# Fitting a nanobody to a bacterial DUF2971 protein

How can a binder cover greasy side chains without leaving nearby charges and polar groups stranded? The site on this bacterial DUF2971 domain-containing protein mixes all three, across helices, strands and loops. The binder is a 125-residue nanobody with three variable loops, CDR1 to CDR3, and numbering runs sequentially along each chain rather than following an antibody scheme. All structures and outcomes here are computed, and none has been measured in an experiment.

Target sequence: MKLYKYKSLANLWHVLDLVLNQRLYCAHWSTLNDPLEGRYEIFLGNKPSKLESIMVSRIEQARNGFRIASLSAAATNFLLWSHYADGHKGVAIEVDIPEDHPELTKVTYSPFSSIFSEKAQTQEDMRHLFNGKGEEWAYEEEYRIITDRQYFDLPSKPSRLLLGPMVPDEQAALLRKALFGHIEIVTMELDRMQGILVVVGPTPSLQPSMQALGVVGG

Starting nanobody: QVQLVESGGGVVQPGRSLRLSCAASGSTDNIFIIGWYRQAPGKQRELVASIITPIGNINYADSVKGRFTISRDNSKNTMYLQMNSLKPEDTAVYYCYARPSLSGSTRVTEENHYWGQGTQVTVSS

The two are predicted to dock like this:
């Protein structure tokens, strides 16, 4: 299935590593910066109960056992580009991962739930902690790689790099030069009438039109 | 080294149930993924269900969701696949699968994948 990894161009090396080494960096759970992700927070006082301490220890032990890479099935959603591609100044890298890959999971979305109950002791509850988000995040269409490895080797070569509509011409030109022959690079444009992003096709060489939006390095 | 032995395969009528078992032995302390794959004649091996053991994350193929249930008994080092509402399309050899943790390794090889011998499941009227 086609999935998208959104990235800032603030560190070009991470983009090049993904494309050229055909791998996804998988972060340790404790380093993720989204405080609302999974809604697994447990609030303890200064002297937690024995049950609360056991729950925290089980959650921490599970977190130490794996790493995560986040992907989206959506390539055209305005909010994803705003939040995860440096305000449309970044990129999305299109990868192809078998839908049934054992390390790939689809995030489940539900009404607000806090795992602040004693019921978070079961394996089912632990699954909700790491695979669930509130319904307000459903627009992300998130998939996760859950692995024990620092890098997930992509089963196939990344197919496209989607340039955000606000990528500076100098950065776009550098990317096209650095990745020449390794990946198809396409430019996105904001469709203001629909509030989504669309892929801009290449303009014929003698008919400059949509291509003037920076696809040929501006 | 991990050894995997499947059991519980057989011939059943459509709409019936089977339960597959996979007993694991050997160096089982460091398993990260366990699961079931199947291979029908002339087709590629496909995932049926898997568990990521540290958190119990379960993945099912779309074709079996709602009909099949994977579970694990850690005290017996045994994994199960409960197969309900069986269809002729479920006819295949079913393989137990395990992959050890690779957190201390920088490479992945075929030697890191452990497979059982397989058990035949046949669904026919």
């Amino acid at each position: 299935m086609k999935l998208y990894k959104y990235k800032s161009l603030a560190n070009l090396w991470h983009v090049l590593d993904l494309v050229l080494n055909q791998r996804l960096y998988c972060a340790h759970w404790s380093t993720l910066n989204d405080p609302l992700e999974g809604r697994y927070e447990i609030f303890l006082g200064n002297k937690p109960s024995k049950l609360e301490s056991i729950m925290v220890s089980r959650i921490e032990q599970a977190r130490n056992g794996f790493r995560i890479a986040s992907l989206s099935a959506a390539a055209t959603n305005f909010l994803l580009w705003s939040h995860y591609a440096d305000g449309h100044k970044g990129v999305a890298i299109e990868v192809d991962i078998p839908e049934d890959h054992p390390e790939l999971t689809k995030v489940t979305y539900s009404p607000f739930s806090s795992i602040f109950s004693e019921k978070a002791q079961t394996q089912e509850d632990m699954r909700h902690l790491f695979n669930g988000k509130g319904e307000e995040w459903a627009y992300e269409e998130e998939y996760r790689i859950i692995t024990d490895r620092q890098y997930f080797d992509l089963p196939s070569k990344p197919s496209r790099l989607l340039l955000g509509p606000m990528v500076p011409d100098e950065q776009a030109a550098l990317l096209r030069k650095a990745l020449f022959g390794h990946i198809e690079i396409v430019t996105m444009e904001l469709d203001r009438m629909q509030g989504i992003l669309v892929v801009v096709g290449p303009t014929p060489s003698l008919q400059p039109s949509m291509q003037a939006l920076g696809v040929v390095g501006g | 080294q991990v050894q995997l032995v499947e059991s519980g395969g057989g011939v059943v009528q459509p709409g019936r149930s089977l339960r597959l078992s996979c007993a694991a032995s050997g160096s089982t302390d460091n398993i990260f993924i366990i699961g079931w794959y199947r291979q029908a004649p002339g087709k590629q091996r496909e995932l049926v269900a898997s568990i990521i053991t540290p958190i119990g994350n379960i993945n099912y193929a779309d074709s079996v969701k709602g009909r099949f249930t994977i579970s694990r008994d850690n005290s017996k080092n045994t994994m199960y696949l409960q197969m309900n509402s069986l269809k002729p399309e479920d006819t295949a050899v079913y393989y137990c699968y395990a992959r050890p943790s690779l957190s201390g390794s920088t490479r992945v090889t075929e030697e890191n994948h452990y497979w059982g011998q397989g058990t035949q499941v046949t669904v026919s009227s």

Each trial mutates the best nanobody so far, called the parent, and is compared with it.

## Trial 1

Problem: What happens when N57Q lengthens a CDR2 amide and V108R adds a charge to CDR3?

Solution: Predicted binding is reduced. In the parent, Asn57 hydrogen-bonds to target Asn131 and Val108 rests against target Arg149, but the variant has no reliable placement. The longer amide may overshoot its partner, or the arginines may repel each other.

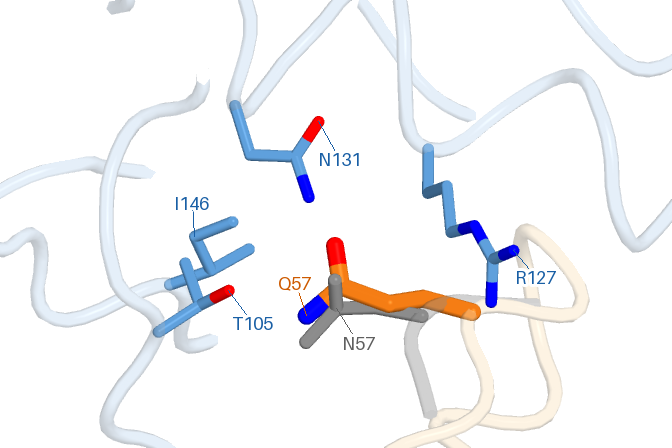
N57Q near target Asn131 and Arg127, with the old side chain gray, the new one orange and target residues blue. Here and below, any dashes link polar atoms that lie close in one sampled model; the text goes by what most predictions agree on, which may be fewer bonds.

## Trial 2

Problem: How does an aromatic ring fare in CDR2, with N59Y?

Solution: The mutation is predicted to weaken binding. The binder's Asn59 hydrogen-bonds to the backbone of target His101, and with tyrosine the model cannot settle on a complex. A compact amide probably suits this loop better than a long, rigid ring.

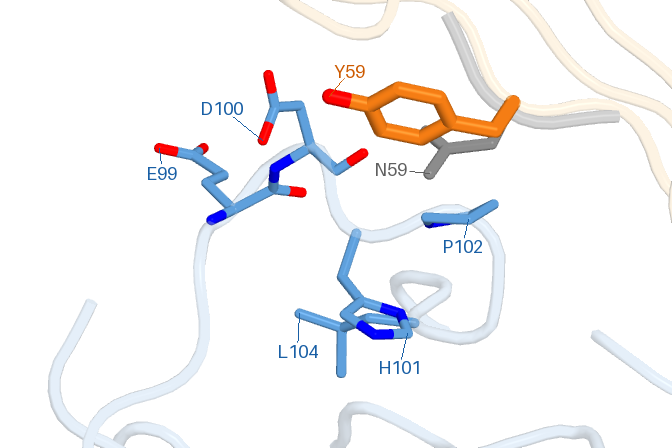
N59Y laid onto the parent's pose, beside target Asp100, His101 and Pro102.

## Trial 3

Problem: What follows from two aliphatic replacements, F32L in CDR1 and R99I in CDR3?

Solution: This variant is less likely to bind, by the model, and its position is uncertain. The parent's Phe32 lies against target Phe66, Thr147 and Asp148. Its Arg99, though close to the like charge of target Arg149, forms salt bridges with target Glu103 and Asp148, which isoleucine cannot do. Either mutation could be responsible.

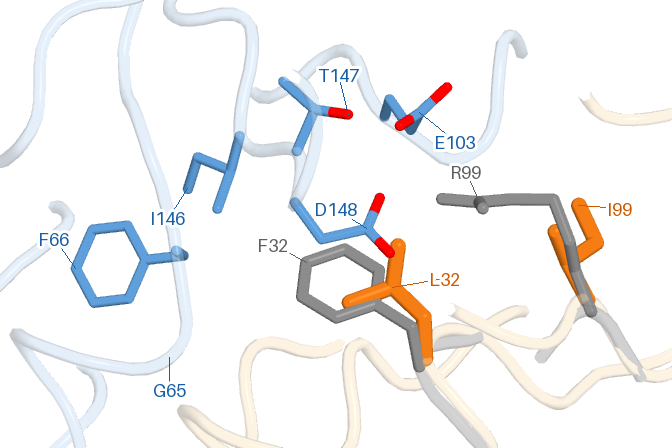
F32L and R99I overlaid on the parent's pose, near target Phe66, Glu103 and Asp148.

## Trial 4

Problem: What if I52V trims a CDR2 side chain while V108Y enlarges one in CDR3?

Solution: The nanobody is predicted to bind more weakly. Its Ile52 originally touches target Ile146, and its Val108 touches target Arg149. No trustworthy arrangement emerges for the variant, so a gap at one position and crowding at the other are both only possibilities.

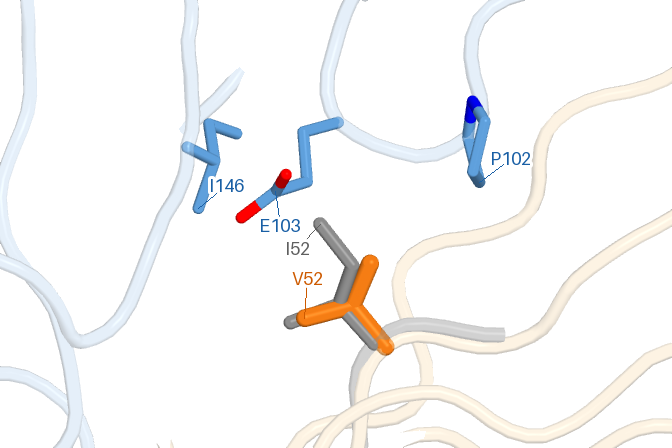
I52V placed in the parent's pose, near target Ile146, Pro102 and Glu103.

## Trial 5

Problem: How do neighboring leucines, P54L and I55L, affect CDR2?

Solution: Predicted binding falls. In the parent, Pro54 meets target Gly65, and Ile55 nestles among target Phe66, Phe130 and Ile146. The mutations keep the loop hydrophobic but change its shape, and the model no longer places the nanobody with confidence.

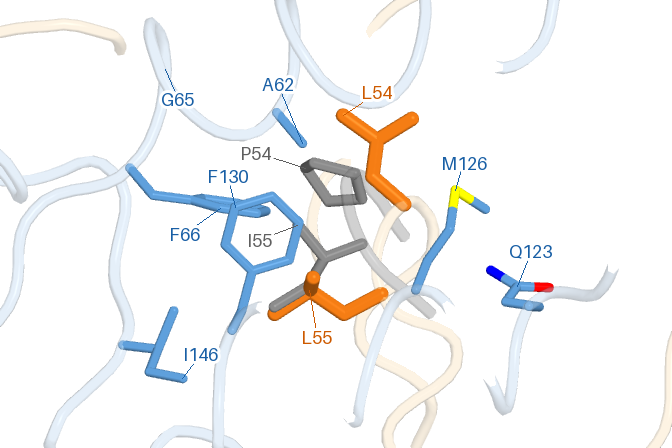
P54L and I55L near target Gly65, Phe66, Phe130 and Ile146.

## Trial 6

Problem: What comes of replacing two small hydroxyl side chains, with T28I in CDR1 and S101W in CDR3?

Solution: Predicted binding is essentially unchanged. Binder position 28 makes no lasting contact before or after. At 101, serine's hydrogen bond to target Asp148 gives way to a tryptophan lying across target Gly65, Phe66 and Asp148.

The binder's Phe32 also reaches target Glu103, its Ile52 meets target Phe66, and its Asn59 bonds to the backbone of target Pro102. These gains may simply offset the lost bond. Neither mutation is kept.

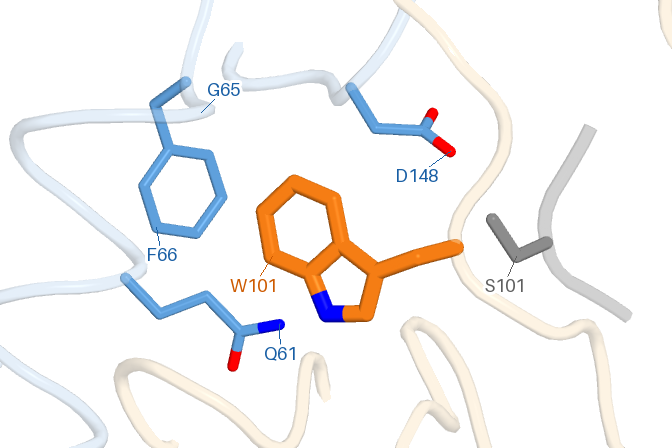
S101W beside target Gly65, Phe66 and Asp148.

## Trial 7

Problem: What is the effect of smaller side chains, F32V in CDR1 and N59S in CDR2?

Solution: The pair is predicted to weaken binding, and leaves the docking uncertain. Valine offers less surface than the ring that meets target Phe66, and serine may fall short of the backbone of target His101. Their separate effects are unknown.

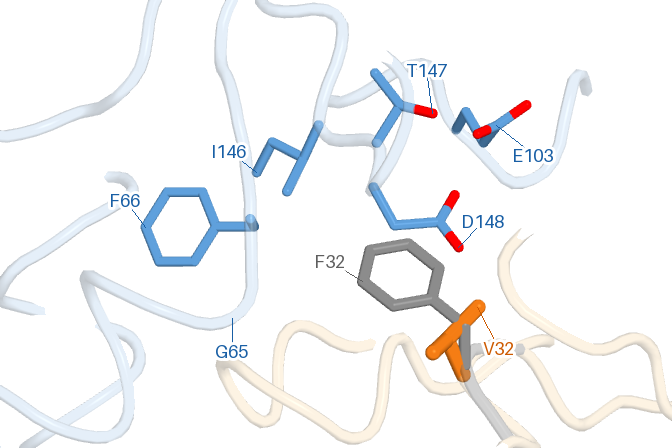
F32V superimposed on the parent's pose, near target Phe66, Thr147 and Asp148.

## Trial 8

Problem: What happens when N59Y is combined with another CDR2 mutation, S50Q?

Solution: By the model, binding becomes less likely. The parent's Ser50 only grazes target Pro102, while its Asn59 bonds to the adjacent His101 backbone. The variant has no dependable placement, as with N59Y alone, so glutamine provides no evident rescue.

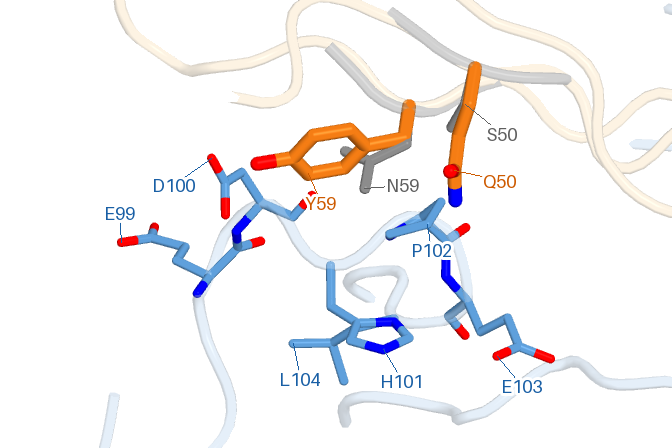
N59Y and S50Q laid onto the parent's pose, beside target His101 and Pro102.

## Trial 9

Problem: What does P54L do in CDR2 on its own?

Solution: Predicted binding stays about level. The side chain trades target Gly65 for Ala62 on the same helix, and binder Gly104 gains a backbone-to-backbone hydrogen bond with target Asp148. The mutation is not kept, but its tolerance suggests that the setback in trial 5 comes from I55L or from the combination.

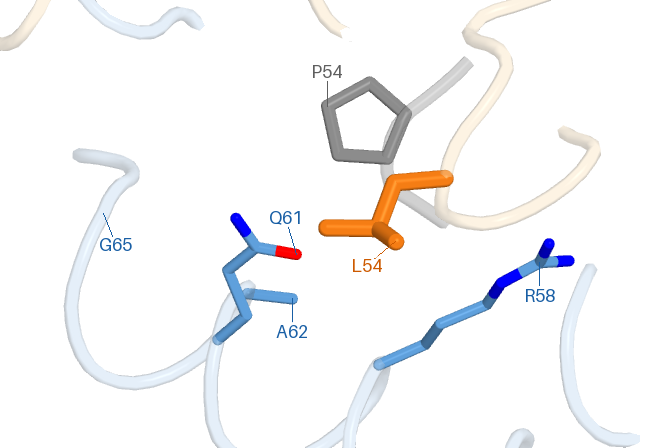
P54L near target Ala62 and Gly65.

## Trial 10

Problem: And what does F32L do in CDR1 on its own?

Solution: The variant is predicted to bind more weakly. The parent's ring spans target Phe66, Thr147 and Asp148, whereas leucine yields no convincing complex. Since this is the only mutation, hydrophobicity alone appears insufficient here, and a broad, flat face probably matters.

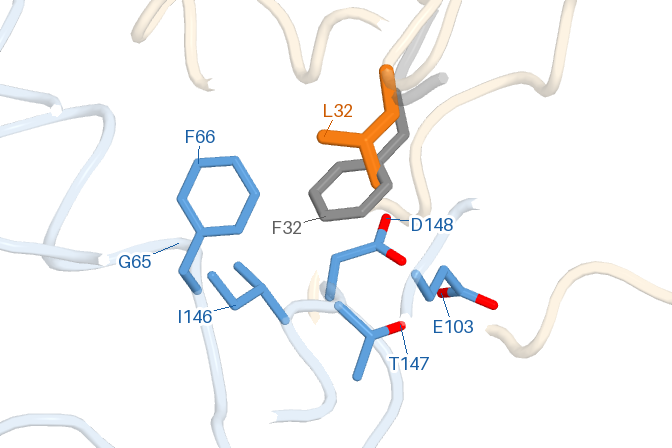
F32L near target Phe66, Thr147 and Asp148.

## Trial 11

Problem: How does the nanobody respond to N59F in CDR2 with P100N in CDR3?

Solution: Predicted binding is reduced, and the orientation is unresolved. Phenylalanine cannot reproduce the side-chain hydrogen bond from Asn59 to the backbone of target His101. Binder Pro100 only brushes target Asp148, but replacing it may also loosen CDR3.

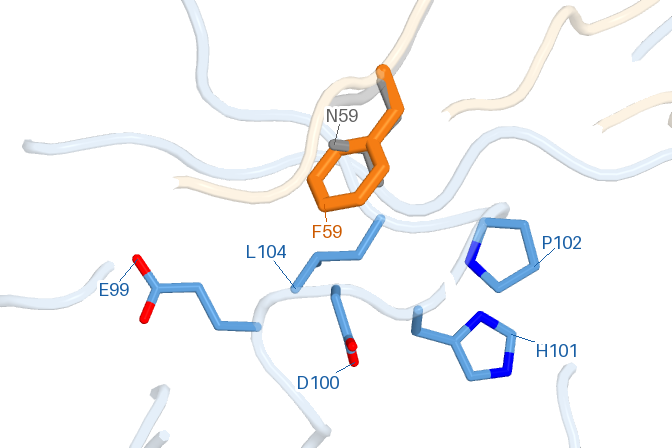
N59F overlaid on the parent's pose, beside target Asp100, His101 and Pro102.

## Trial 12

Problem: What if P54T puts a small, branched, polar residue in CDR2?

Solution: Predicted binding is improved. Threonine touches target Gly65 just as proline does, while binder Asn59 gains a hydrogen bond to the backbone of target Pro102. The loop may settle differently, but that bond also appears in trial 6 without a net benefit, so the contacts do not fully explain the gain. This variant becomes the parent.

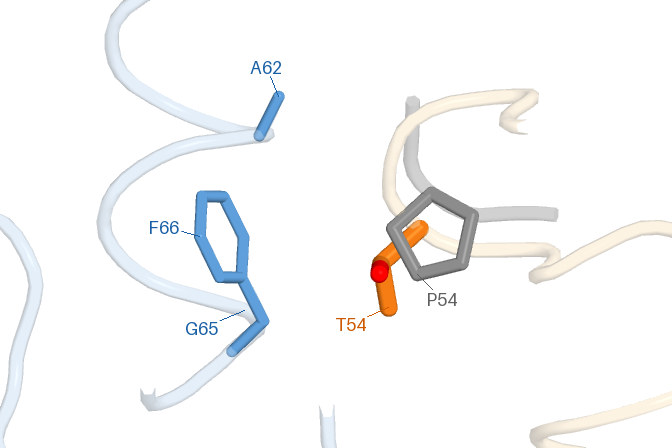
P54T near target Ala62, Gly65 and Phe66.

## Trial 13

Problem: What happens when T54L in CDR2 is paired with S101W in CDR3?

Solution: Together they are predicted to strengthen binding. Leu54 leaves target Gly65 and spreads over Arg58, Gln61, Ala62 and Phe66. Trp101 exchanges serine's hydrogen bond for broad contact with target Gly65, Phe66 and Asp148. Binder Ile52 shifts from target Ile146 to Phe66, and binder Phe32 adds target Glu103.

Leu54 and Trp101 appear separately in trials 9 and 6 without a clear benefit, so they may complement each other, with the flat ring covering the glycine that leucine leaves exposed. Both are carried forward.

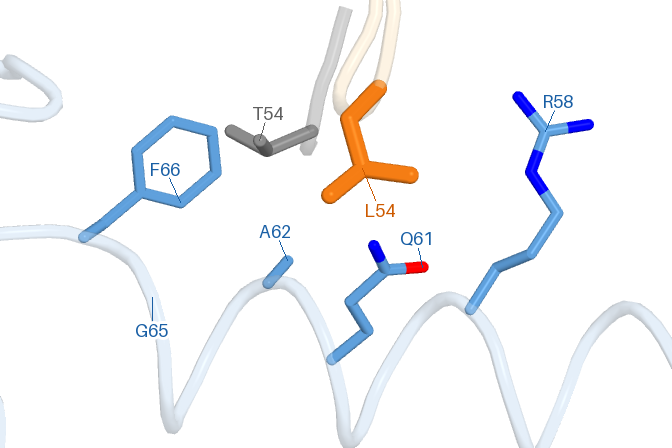
T54L near target Arg58, Gln61, Ala62 and Phe66.

## Trial 14

Problem: How does this parent respond to F32L in CDR1 with I55S in CDR2?

Solution: Predicted binding drops sharply, and no credible complex is found. The parent's Phe32 contacts target Phe66, Glu103, Thr147 and Asp148, while its Ile55 sits among target Phe66, Phe130 and Ile146. F32L is already unfavorable alone in the starting design, and a small, polar serine probably adds to the loss by leaving the greasy patch uncovered.

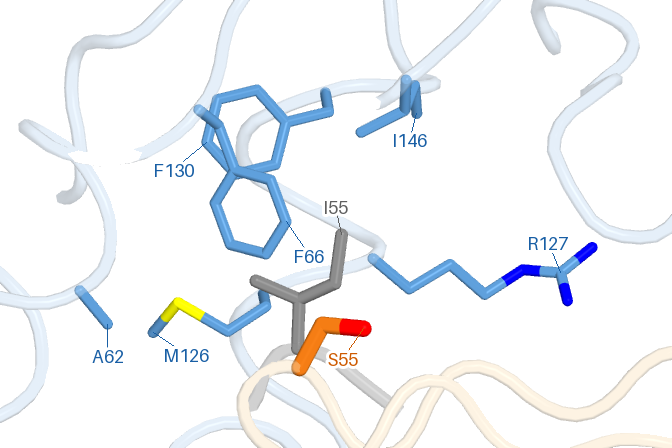
I55S near target Phe66, Phe130 and Ile146.

## Trial 15

Problem: What results from I33L in CDR1 together with G104P in CDR3?

Solution: The nanobody is predicted to bind more tightly. Leu33 retains isoleucine's contact with target Pro102 but loses Glu103. Binder Pro104 preserves glycine's backbone hydrogen bond with target Gln150 and adds contact with target Arg67. Elsewhere, binder Asn59 settles against target Pro102, and binder Arg72 loses a hydrogen bond to target Gln123.

Proline may steady the loop while adding surface, although neither mutation can be credited separately. Both are kept.

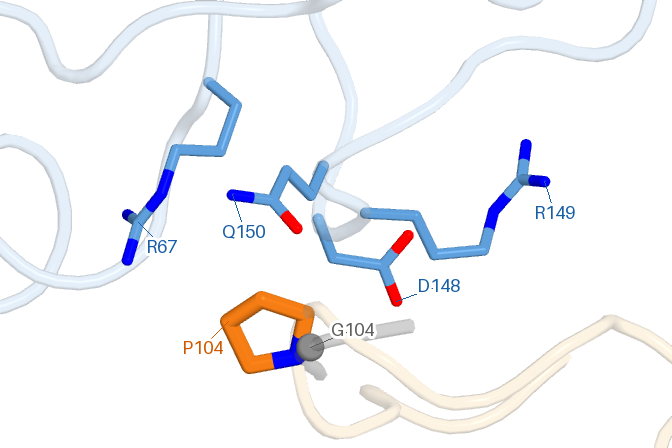
G104P beside target Arg67, Arg149 and Gln150.

## The resulting design

The best design overall comes from trial 15 and differs from the start by I33L, P54L, S101W and G104P. Its predicted binding is greatly improved over the start, though the modelled interface is only moderately confident.

Final nanobody: QVQLVESGGGVVQPGRSLRLSCAASGSTDNIFLIGWYRQAPGKQRELVASIITLIGNINYADSVKGRFTISRDNSKNTMYLQMNSLKPEDTAVYYCYARPWLSPSTRVTEENHYWGQGTQVTVSS

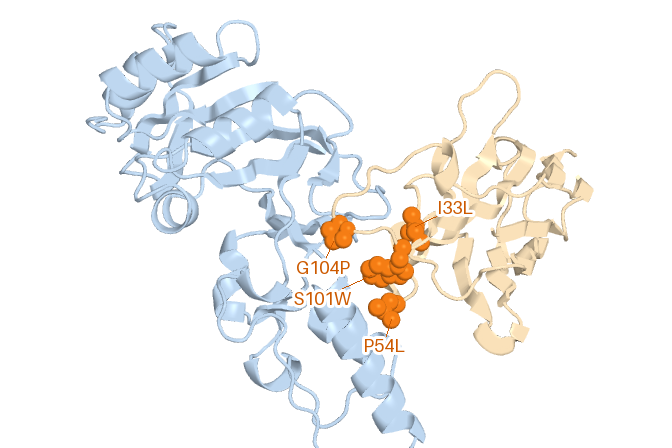
The whole final complex, with the target pale blue, the binder pale orange and side chains that differ from the start as orange spheres.

## What this target wants

The predictions favor hydrophobic cover around target Phe66, with an aromatic ring at binder position 32 and isoleucines at 52 and 55, the latter also reaching target Phe130 and Ile146. They favor leucine at 54 together with tryptophan at 101 along the neighboring helix, and proline at 104 together with leucine at 33.

Around that core, the favored design keeps compact amides at 57 and 59, which bond to target Asn131 and the backbone from His101 onward. Its Arg99 and Arg107 pair with target Glu103, Asp148 and Asp153, and its Val108 rests against target Arg149, although none of these binder residues is tested alone.

The clearest mutations to avoid, according to the predictions, are leucine at 32 and tyrosine at 59. Other replacements at those positions, changing Ile55, shortening Ile52, lengthening Asn57, removing the charge at 99 and enlarging Val108 also look risky, but that evidence comes only from paired mutations.